# A minibinder against a tryptophan-bearing site on a monooxygenase

A tryptophan, with its broad indole ring, is the most distinctive residue of this site on the antibiotic biosynthesis monooxygenase from Wenzhouxiangella sp. XN24. A 90-residue minibinder was modelled against it and altered one mutation at a time. All structures and changes in binding described here came from calculation, not experiment.

Target sequence: MFGLLGKIIALHGKREALARVLIDGVGGMPGCLSYIVAYDLQDEDALWVTEVWENKESHEASLSVPSVQDAISEGRSLIWTFGERFETTPVGGTVSARLRKAIRKDGPGETAVPMFTPR

Starting binder: MSKEEFKRRAAEAYGYPGGVKSLIELYLEQKRAGASEEELDEYISVVAEALGISEEDVRYLLEVAERVAGKPPQEAERELKEAVTEVMAQ

Computed backbone of the complex, before any changes:
């Protein structure tokens, strides 16, 4: 497994828009096991992305997917710069279906059944 | 450097892991390295295309960047970032 932890600094007031672009554009890619966007508590313009992939190759392949490229292009105008980045080897853990449901509740509307099972 | 080489490096700087900050820094590096006024005008055209804003707006941002350079780094960055945000929100 291959893990990433990265900080992104948005343009002022653009953090929420950037988070939505990232969540909508990258989540659910083949080989992506987890993709969580979180707000930094100290810098109101900063967010963190924690990612777990089956392997580094699946992460690299995702960067060539058109929907991911569209998300990157859309998000690029919202980004001031990137911060710290750490590559990791995930060794275990759990993800609850309750986390996935909680994140989706903050979006517009609750009209669709999730496309993926919680597992 | 040539306009074509600057354009390639600008695309890299604007992409991961850089951003607007890195693109502006690339220009300032060329100016400090002694690029001619003609070369710098070409670079401004490239930056404007990359950011999707006018050359006039790019010149304003670069003037802000140079004006704040003498301030403490955190203050300078904050002011430049605010100017970028204002310009790109148009």
């Amino acid at each position: 497994m291959f893990g990433l932890l990265g900080k992104i600094i948005a343009l002022h007031g653009k953090r929420e828009a950037l988070a939505r672009v990232l969540i909508d554009g990258v989540g659910g890619m083949p080989g992506c096991l987890s993709y969580i966007v979180a707000y930094d508590l100290q810098d109101e313009d900063a967010l963190w992305v924690t990612e777990v992939w089956e392997n580094k190759e699946s992460h690299e392949a995702s960067l060539s997917v058109p929907s991911v490229q569209d998300a990157i292009s859309e998000g690029r105008s919202l980004i001031w710069t990137f911060g710290e980045r750490f590559e990791t080897t995930p060794v275990g853990g759990t993800v609850s279906a309750r986390l996935r449901k909680a994140i989706r509740k903050d979006g517009p509307g609750e009209t669709a059944v999730p496309m993926f099972t919680p597992r | 450097m040539s306009k074509e080489e600057f354009k390639r490096r600008a695309a890299e700087a604007y992409g991961y892991p850089g951003g607007v900050k890195s693109l502006i820094e690339l220009y300032l590096e060329q100016k400090r390295a002694g690029a001619s006024e003609e070369e710098l005008d070409e670079y401004i055209s490239v930056v404007a295309e990359a950011l999707g804003i006018s050359e006039e707006d790019v010149r304003y941002l670069l003037e802000v960047a140079e004006r704040v350079a003498g301030k403490p780094p955190q203050e300078a960055e904050r002011e430049l970032k605010e100017a970028v945000t204002e310009v790109m929100a148009q």

The tryptophan, target W80, lay in a strand. Binder V20 and K21, in helix 2, hydrogen-bonded to it backbone to backbone, while E77, L80, K81 and V84 of helix 5 gathered around it. Helix 5 also reached the target's loop residues L11, H12 and D45. The starting binder served as the first working design.

## 1. K81→S

Predicted affinity fell with K81→S in helix 5. The lysine had touched target W80 and formed a salt bridge with target D45. Serine, short and uncharged, kept only the tryptophan contact, and the binder shifted. Losing the reach to D45 probably contributed, and lysine was retained.

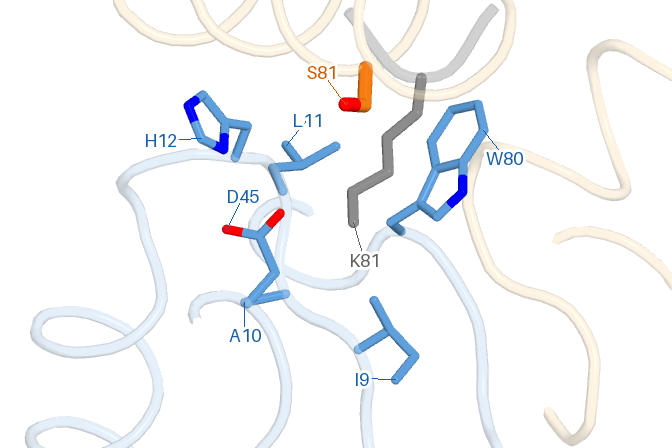
K81→S, with the old side chain in gray, the new one in orange, and target residues including D45 and W80 in blue. Throughout, dashed lines are the polar contacts of just the one model drawn; the text follows the consensus of the predictions, so the two can differ.

## 2. V84→D

V84→D, also in helix 5, brought a large predicted loss. Valine had offered target W80 a nonpolar surface. Aspartate still touched the ring, met target L11 and hydrogen-bonded to the backbone of target H12, but it lay near the like charge of D45. Repulsion and the cost of stripping water from a carboxylate likely outweighed the new bond.

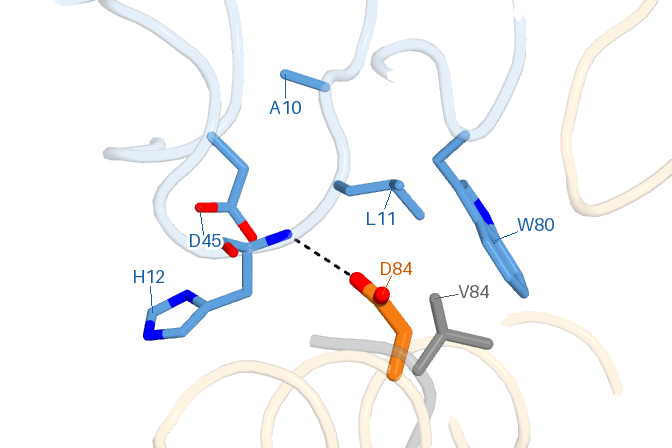
V84→D near target L11, H12, D45 and W80, with the old binder laid onto the new pose.

## 3. L80→M

The binder's L80→M left predicted affinity essentially unchanged. Leucine and methionine both rested against target W80, suggesting that either nonpolar chain could cover this part of the ring. The working design kept leucine.

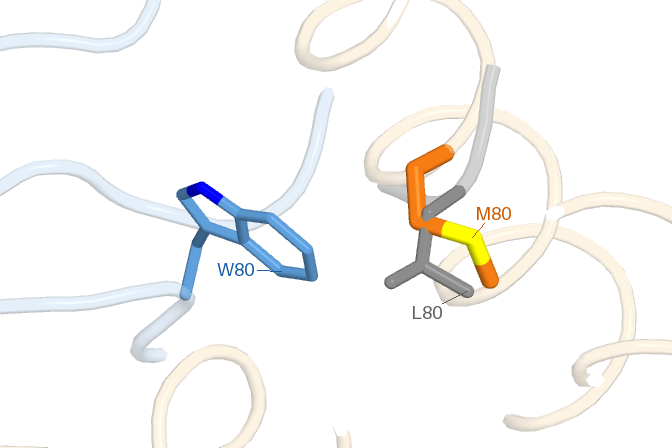
Binder L80→M beside target W80.

## 4. T85→S

T85→S in helix 5 was favored by the calculation. Threonine had touched target L11 and H12 and hydrogen-bonded to the H12 backbone. Serine preserved the bond and the histidine contact but no longer met L11. Elsewhere, binder K81 reached target I9, while binder M88 left target S77. Removing a methyl group may have let the helix settle more comfortably against the loop. The mutation entered the working design.

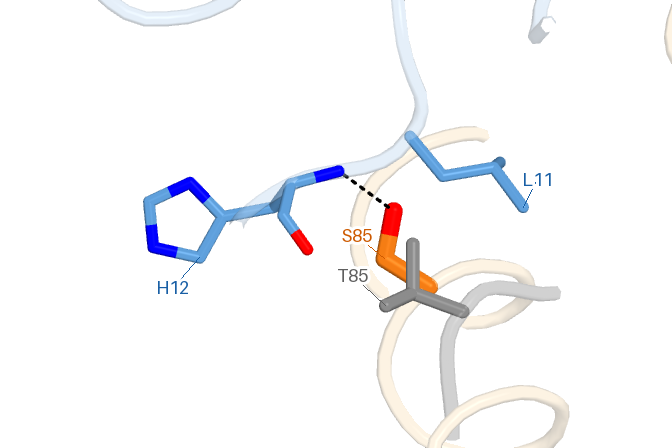
T85→S beside target L11 and H12.

## 5. K81→Y

Predicted binding held level with K81→Y. The salt bridge to target D45 gave way to a hydrogen bond, and the tyrosine also bonded to the backbone of target A10 and H12 while staying against W80. Read alongside serine, this suggested that reaching D45 with a polar group mattered more than carrying a charge. Lysine stayed.

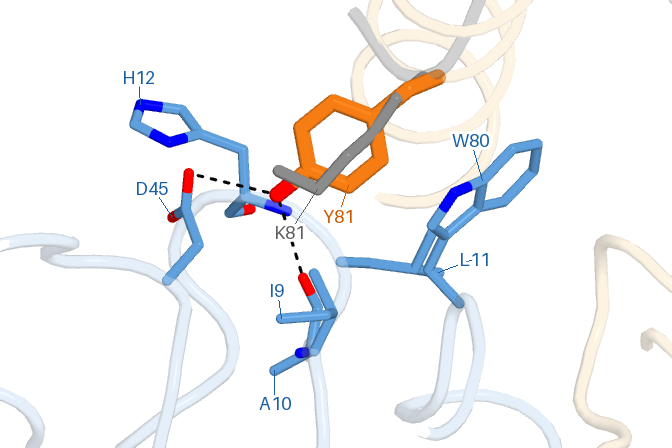
K81→Y among target A10, L11, H12, D45 and W80.

## 6. S85→R

S85→R was predicted to diminish binding sharply. Serine's hydrogen bond to the backbone of target H12 disappeared, and arginine only grazed the histidine. The long chain apparently could not take over a close-range interaction, and it was discarded.

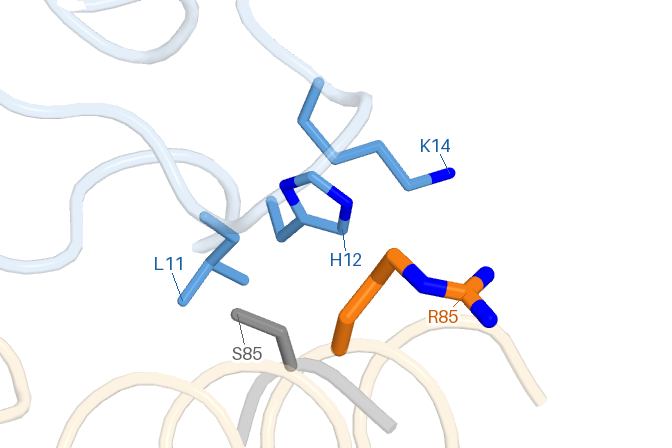
S85→R near target L11, H12 and K14.

## 7. Y14→F

The calculation was indifferent to Y14→F in helix 1. Both rings lay against target R76, as aromatic groups often do with arginine, so the hydroxyl appeared dispensable. Tyrosine remained in place.

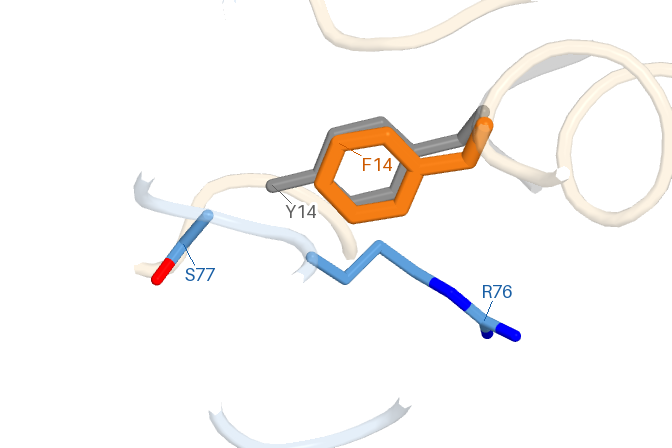
Y14→F beside target R76 and S77.

## 8. V84→L

V84→L underperformed in silico. Leucine touched target L11 and W80, just as valine did in the working design. Binder I24 and E82 gained contacts, but binder Y16 lost its hydrogen bond to target R85 and binder K81 left target I9. The extra carbon may have nudged the helix out of its best fit, and valine was kept.

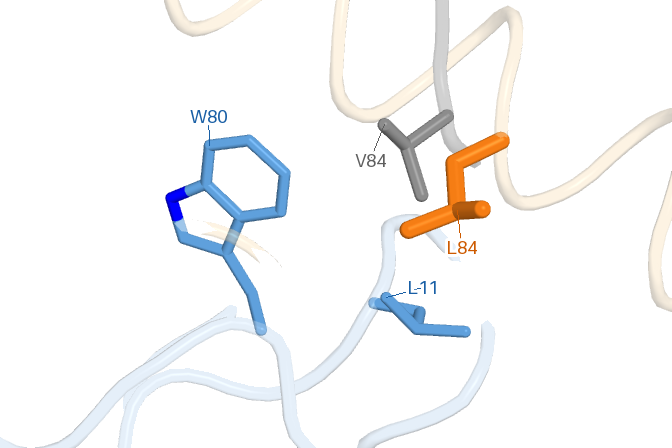
V84→L against target L11 and W80.

## 9. V84→Y

Predicted affinity fell steeply with V84→Y. Tyrosine met the same target residues as valine, L11 and W80, so the contacts alone did not explain the drop. Together with leucine and aspartate, the rejected ring pointed to a space suited to a small nonpolar group.

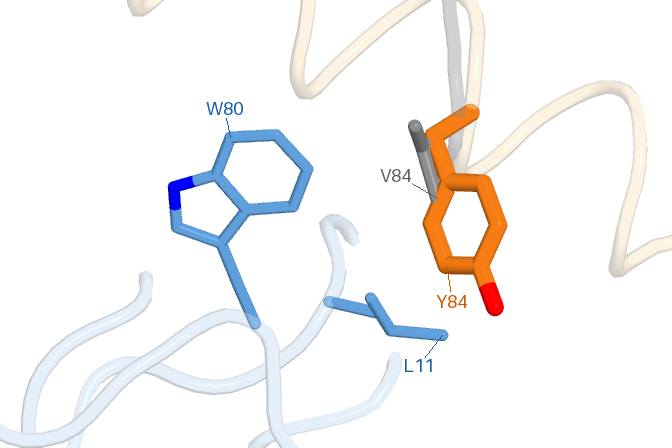
V84→Y against target L11 and W80.

## 10. S85→K

S85→K was strongly disfavored by the calculation. Lysine still touched target H12 but did not replace serine's hydrogen bond to its backbone. Although lysine is a capable donor, its amine sits at the end of a long chain, probably too far out for this partner. Serine was retained.

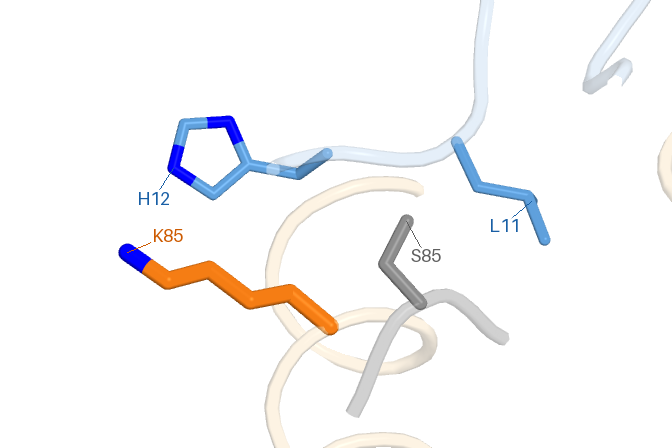
S85→K beside target L11 and H12.

## 11. S85→I

A large predicted loss followed S85→I. The complex could not be modelled reliably, so no new contacts could be assigned. Isoleucine is branched and has no hydroxyl, which plausibly made it a poor substitute for a serine bonded to the backbone of target H12. It was not adopted.

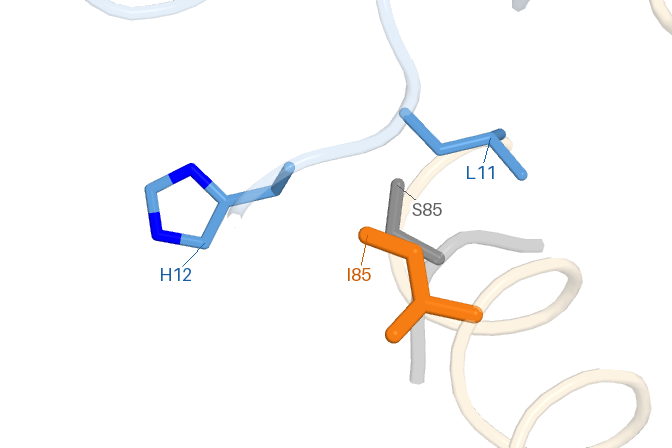
S85→I with target L11 and H12.

## 12. S85→Y

S85→Y underperformed by a wide margin in silico and was set aside. Tyrosine touched target H12 without bonding to its backbone, and binder K81 no longer nestled against target I9 and D45. A hydroxyl was evidently not enough when a whole ring separated it from the helix.

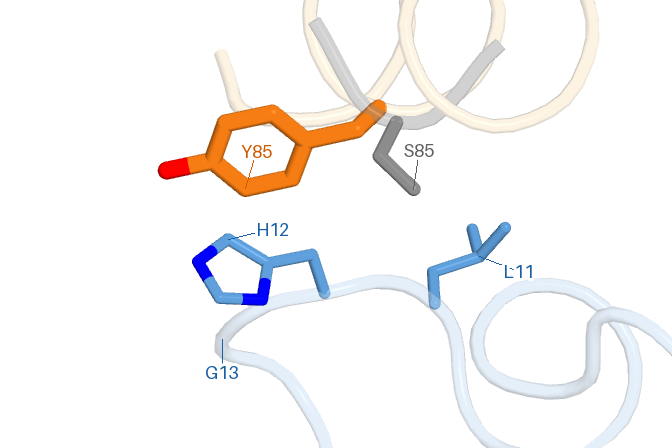
S85→Y near target L11, H12 and G13.

## 13. E77→K

E77→K in helix 5 was predicted to diminish binding. Glutamate had lain against target W80 and hydrogen-bonded to it, whereas lysine hardly reached it. A carboxylate can accept a bond from the indole NH and a lysine amine cannot, which may account for the result. Glutamate stayed.

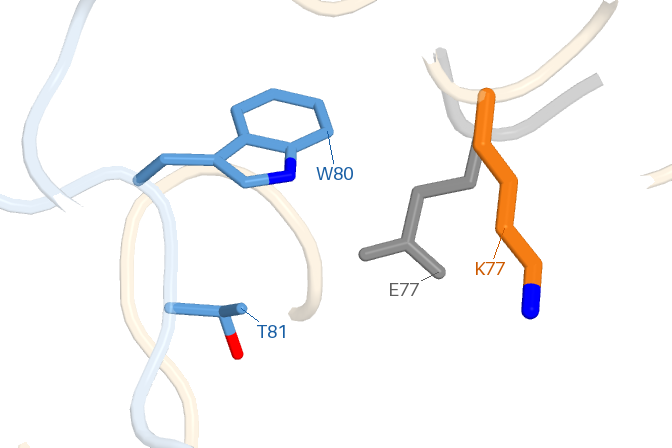
E77→K beside target W80 and T81.

## 14. K21→R

K21→R in helix 2 made no appreciable difference to predicted affinity. Arginine kept the main-chain hydrogen bond with target W80 and the contacts with W80 and T81, and added a bond to T81. The two long, positive side chains appeared interchangeable, and lysine was kept.

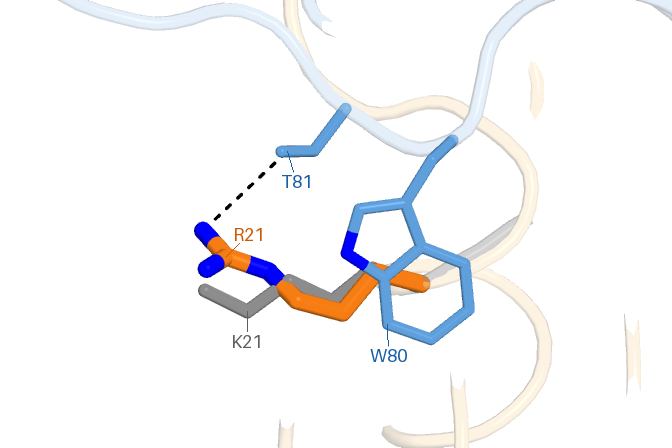
K21→R against target W80 and T81.

## 15. S85→Q

With S85→Q, predicted affinity dropped markedly. Glutamine touched target L11 and H12 but lacked the bond to the H12 backbone, and binder K81 lost its close fit with target I9 and D45. Even a neutral, polar chain seemed too long here, so serine remained.

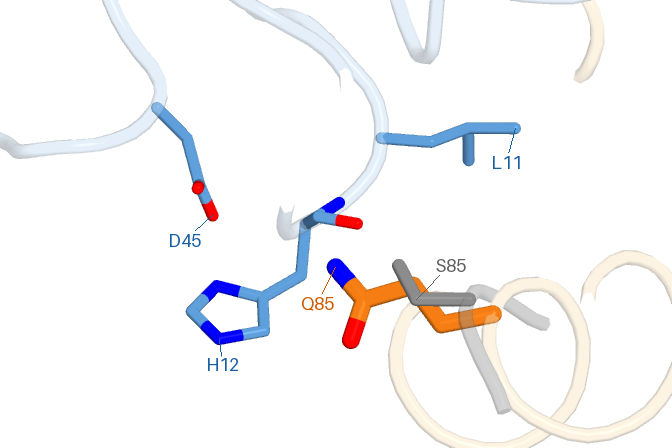
S85→Q near target L11, H12 and D45.

## 16. Y16→E

Y16→E, in a binder loop, was roughly neutral in silico. Tyrosine had leaned on target F82 and hydrogen-bonded to target R85. Glutamate made no lasting contact, despite a charge complementary to the arginine. This edge of the interface seemed to contribute little, and tyrosine was left in place.

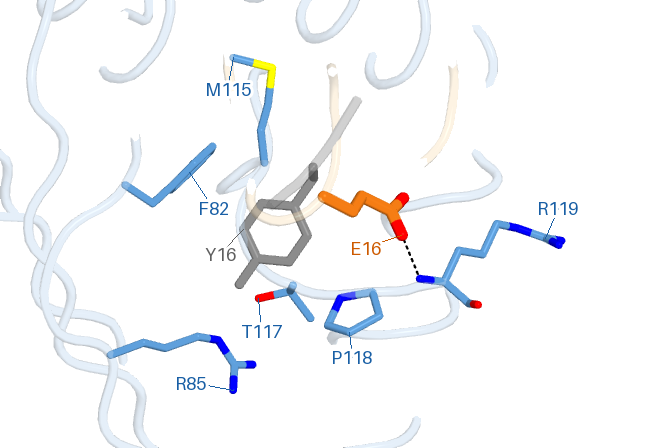
Y16→E near target F82, R85, T117 and R119.

## 17. V20→I

V20→I in helix 2 was predicted to boost binding. Isoleucine kept valine's main-chain hydrogen bond and contact with target W80, and extended to target L11 and I79. The added carbon probably filled nonpolar space among these residues, a benefit that survived the loss of binder Y16's bond to target R85. The mutation joined serine 85 in the working design.

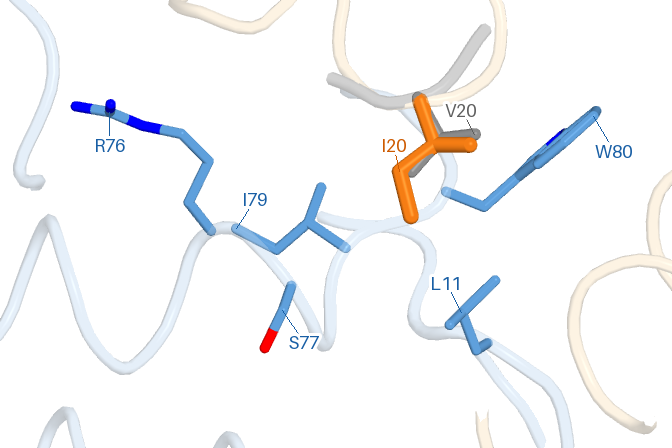
V20→I among target L11, I79 and W80.

## 18. K21→E

The calculation disfavored K21→E. Glutamate kept the main-chain bond with target W80 and added a hydrogen bond to target T81, but binder G18 lost its own backbone bond to T81. That loss, or the reversed charge, may explain why glutamate fared worse than lysine when arginine had not. It was not carried forward.

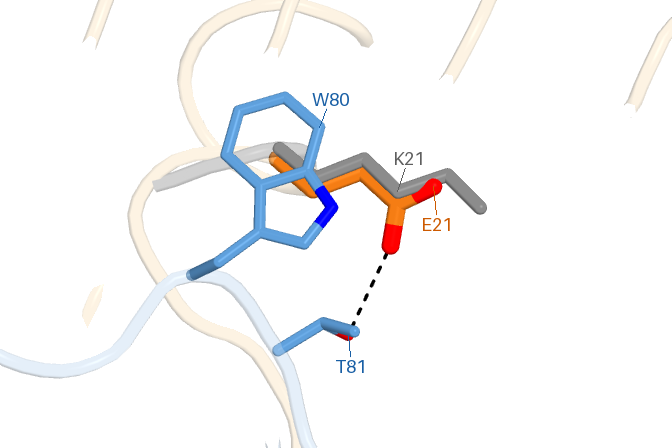
K21→E against target W80 and T81.

## 19. K21→P

K21→P gave a predicted loss. Proline still touched target W80 and T81, but the main-chain hydrogen bond with W80 vanished. Proline has no backbone NH to donate, the likely cause, and lysine was retained.

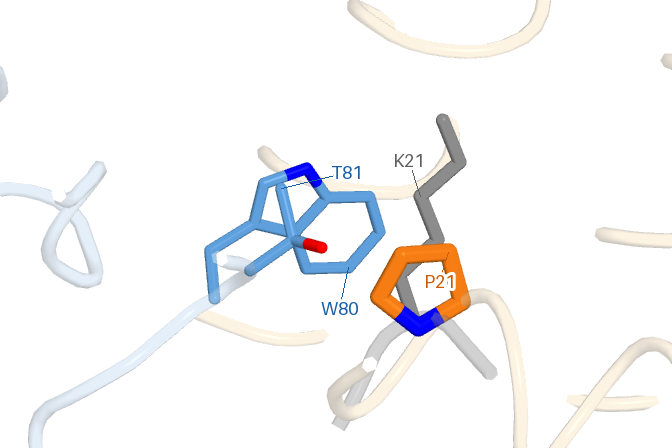
K21→P against target W80 and T81.

## The final design

The best design was that of step 17, carrying T85→S + V20→I. It far outperformed the starting binder in silico, and its interface was predicted with confidence.

Final binder: MSKEEFKRRAAEAYGYPGGIKSLIELYLEQKRAGASEEELDEYISVVAEALGISEEDVRYLLEVAERVAGKPPQEAERELKEAVSEVMAQ

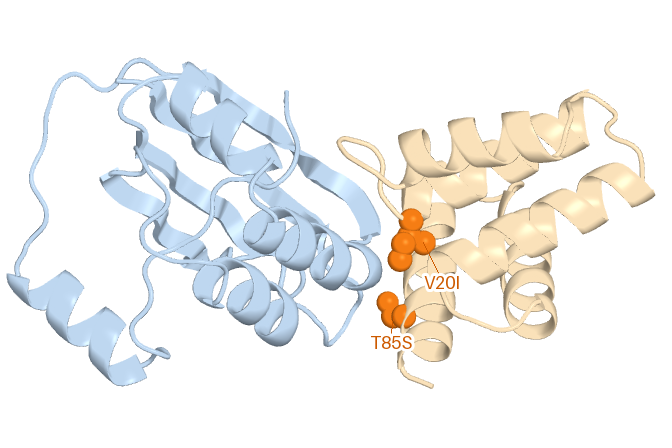
The final complex, with the target in pale blue, the binder in pale orange, and the side chains changed by T85→S + V20→I as orange spheres.

## What this target wants from a binder

The predictions favor a binder that encloses target W80 and hydrogen-bonds to its backbone through binder positions 20 and 21. At 20, they prefer isoleucine to valine, apparently for its reach to target L11 and I79. At 21, lysine or arginine serves, while glutamate and proline are best avoided.

Along the binder's helix 5, the calculation favors glutamate over lysine at 77, leucine or methionine at 80, and a long side chain able to bond with target D45 at 81. Position 84 calls for compact, nonpolar valine, without added bulk or negative charge. Position 85 does best with serine, bonded to the backbone of target H12; threonine was less favored, and every larger residue tried there brought a large predicted loss. Binder positions 14 and 16 tolerated the mutations tried, leaving the predicted demands concentrated around the target's tryptophan and its L11–H12 loop.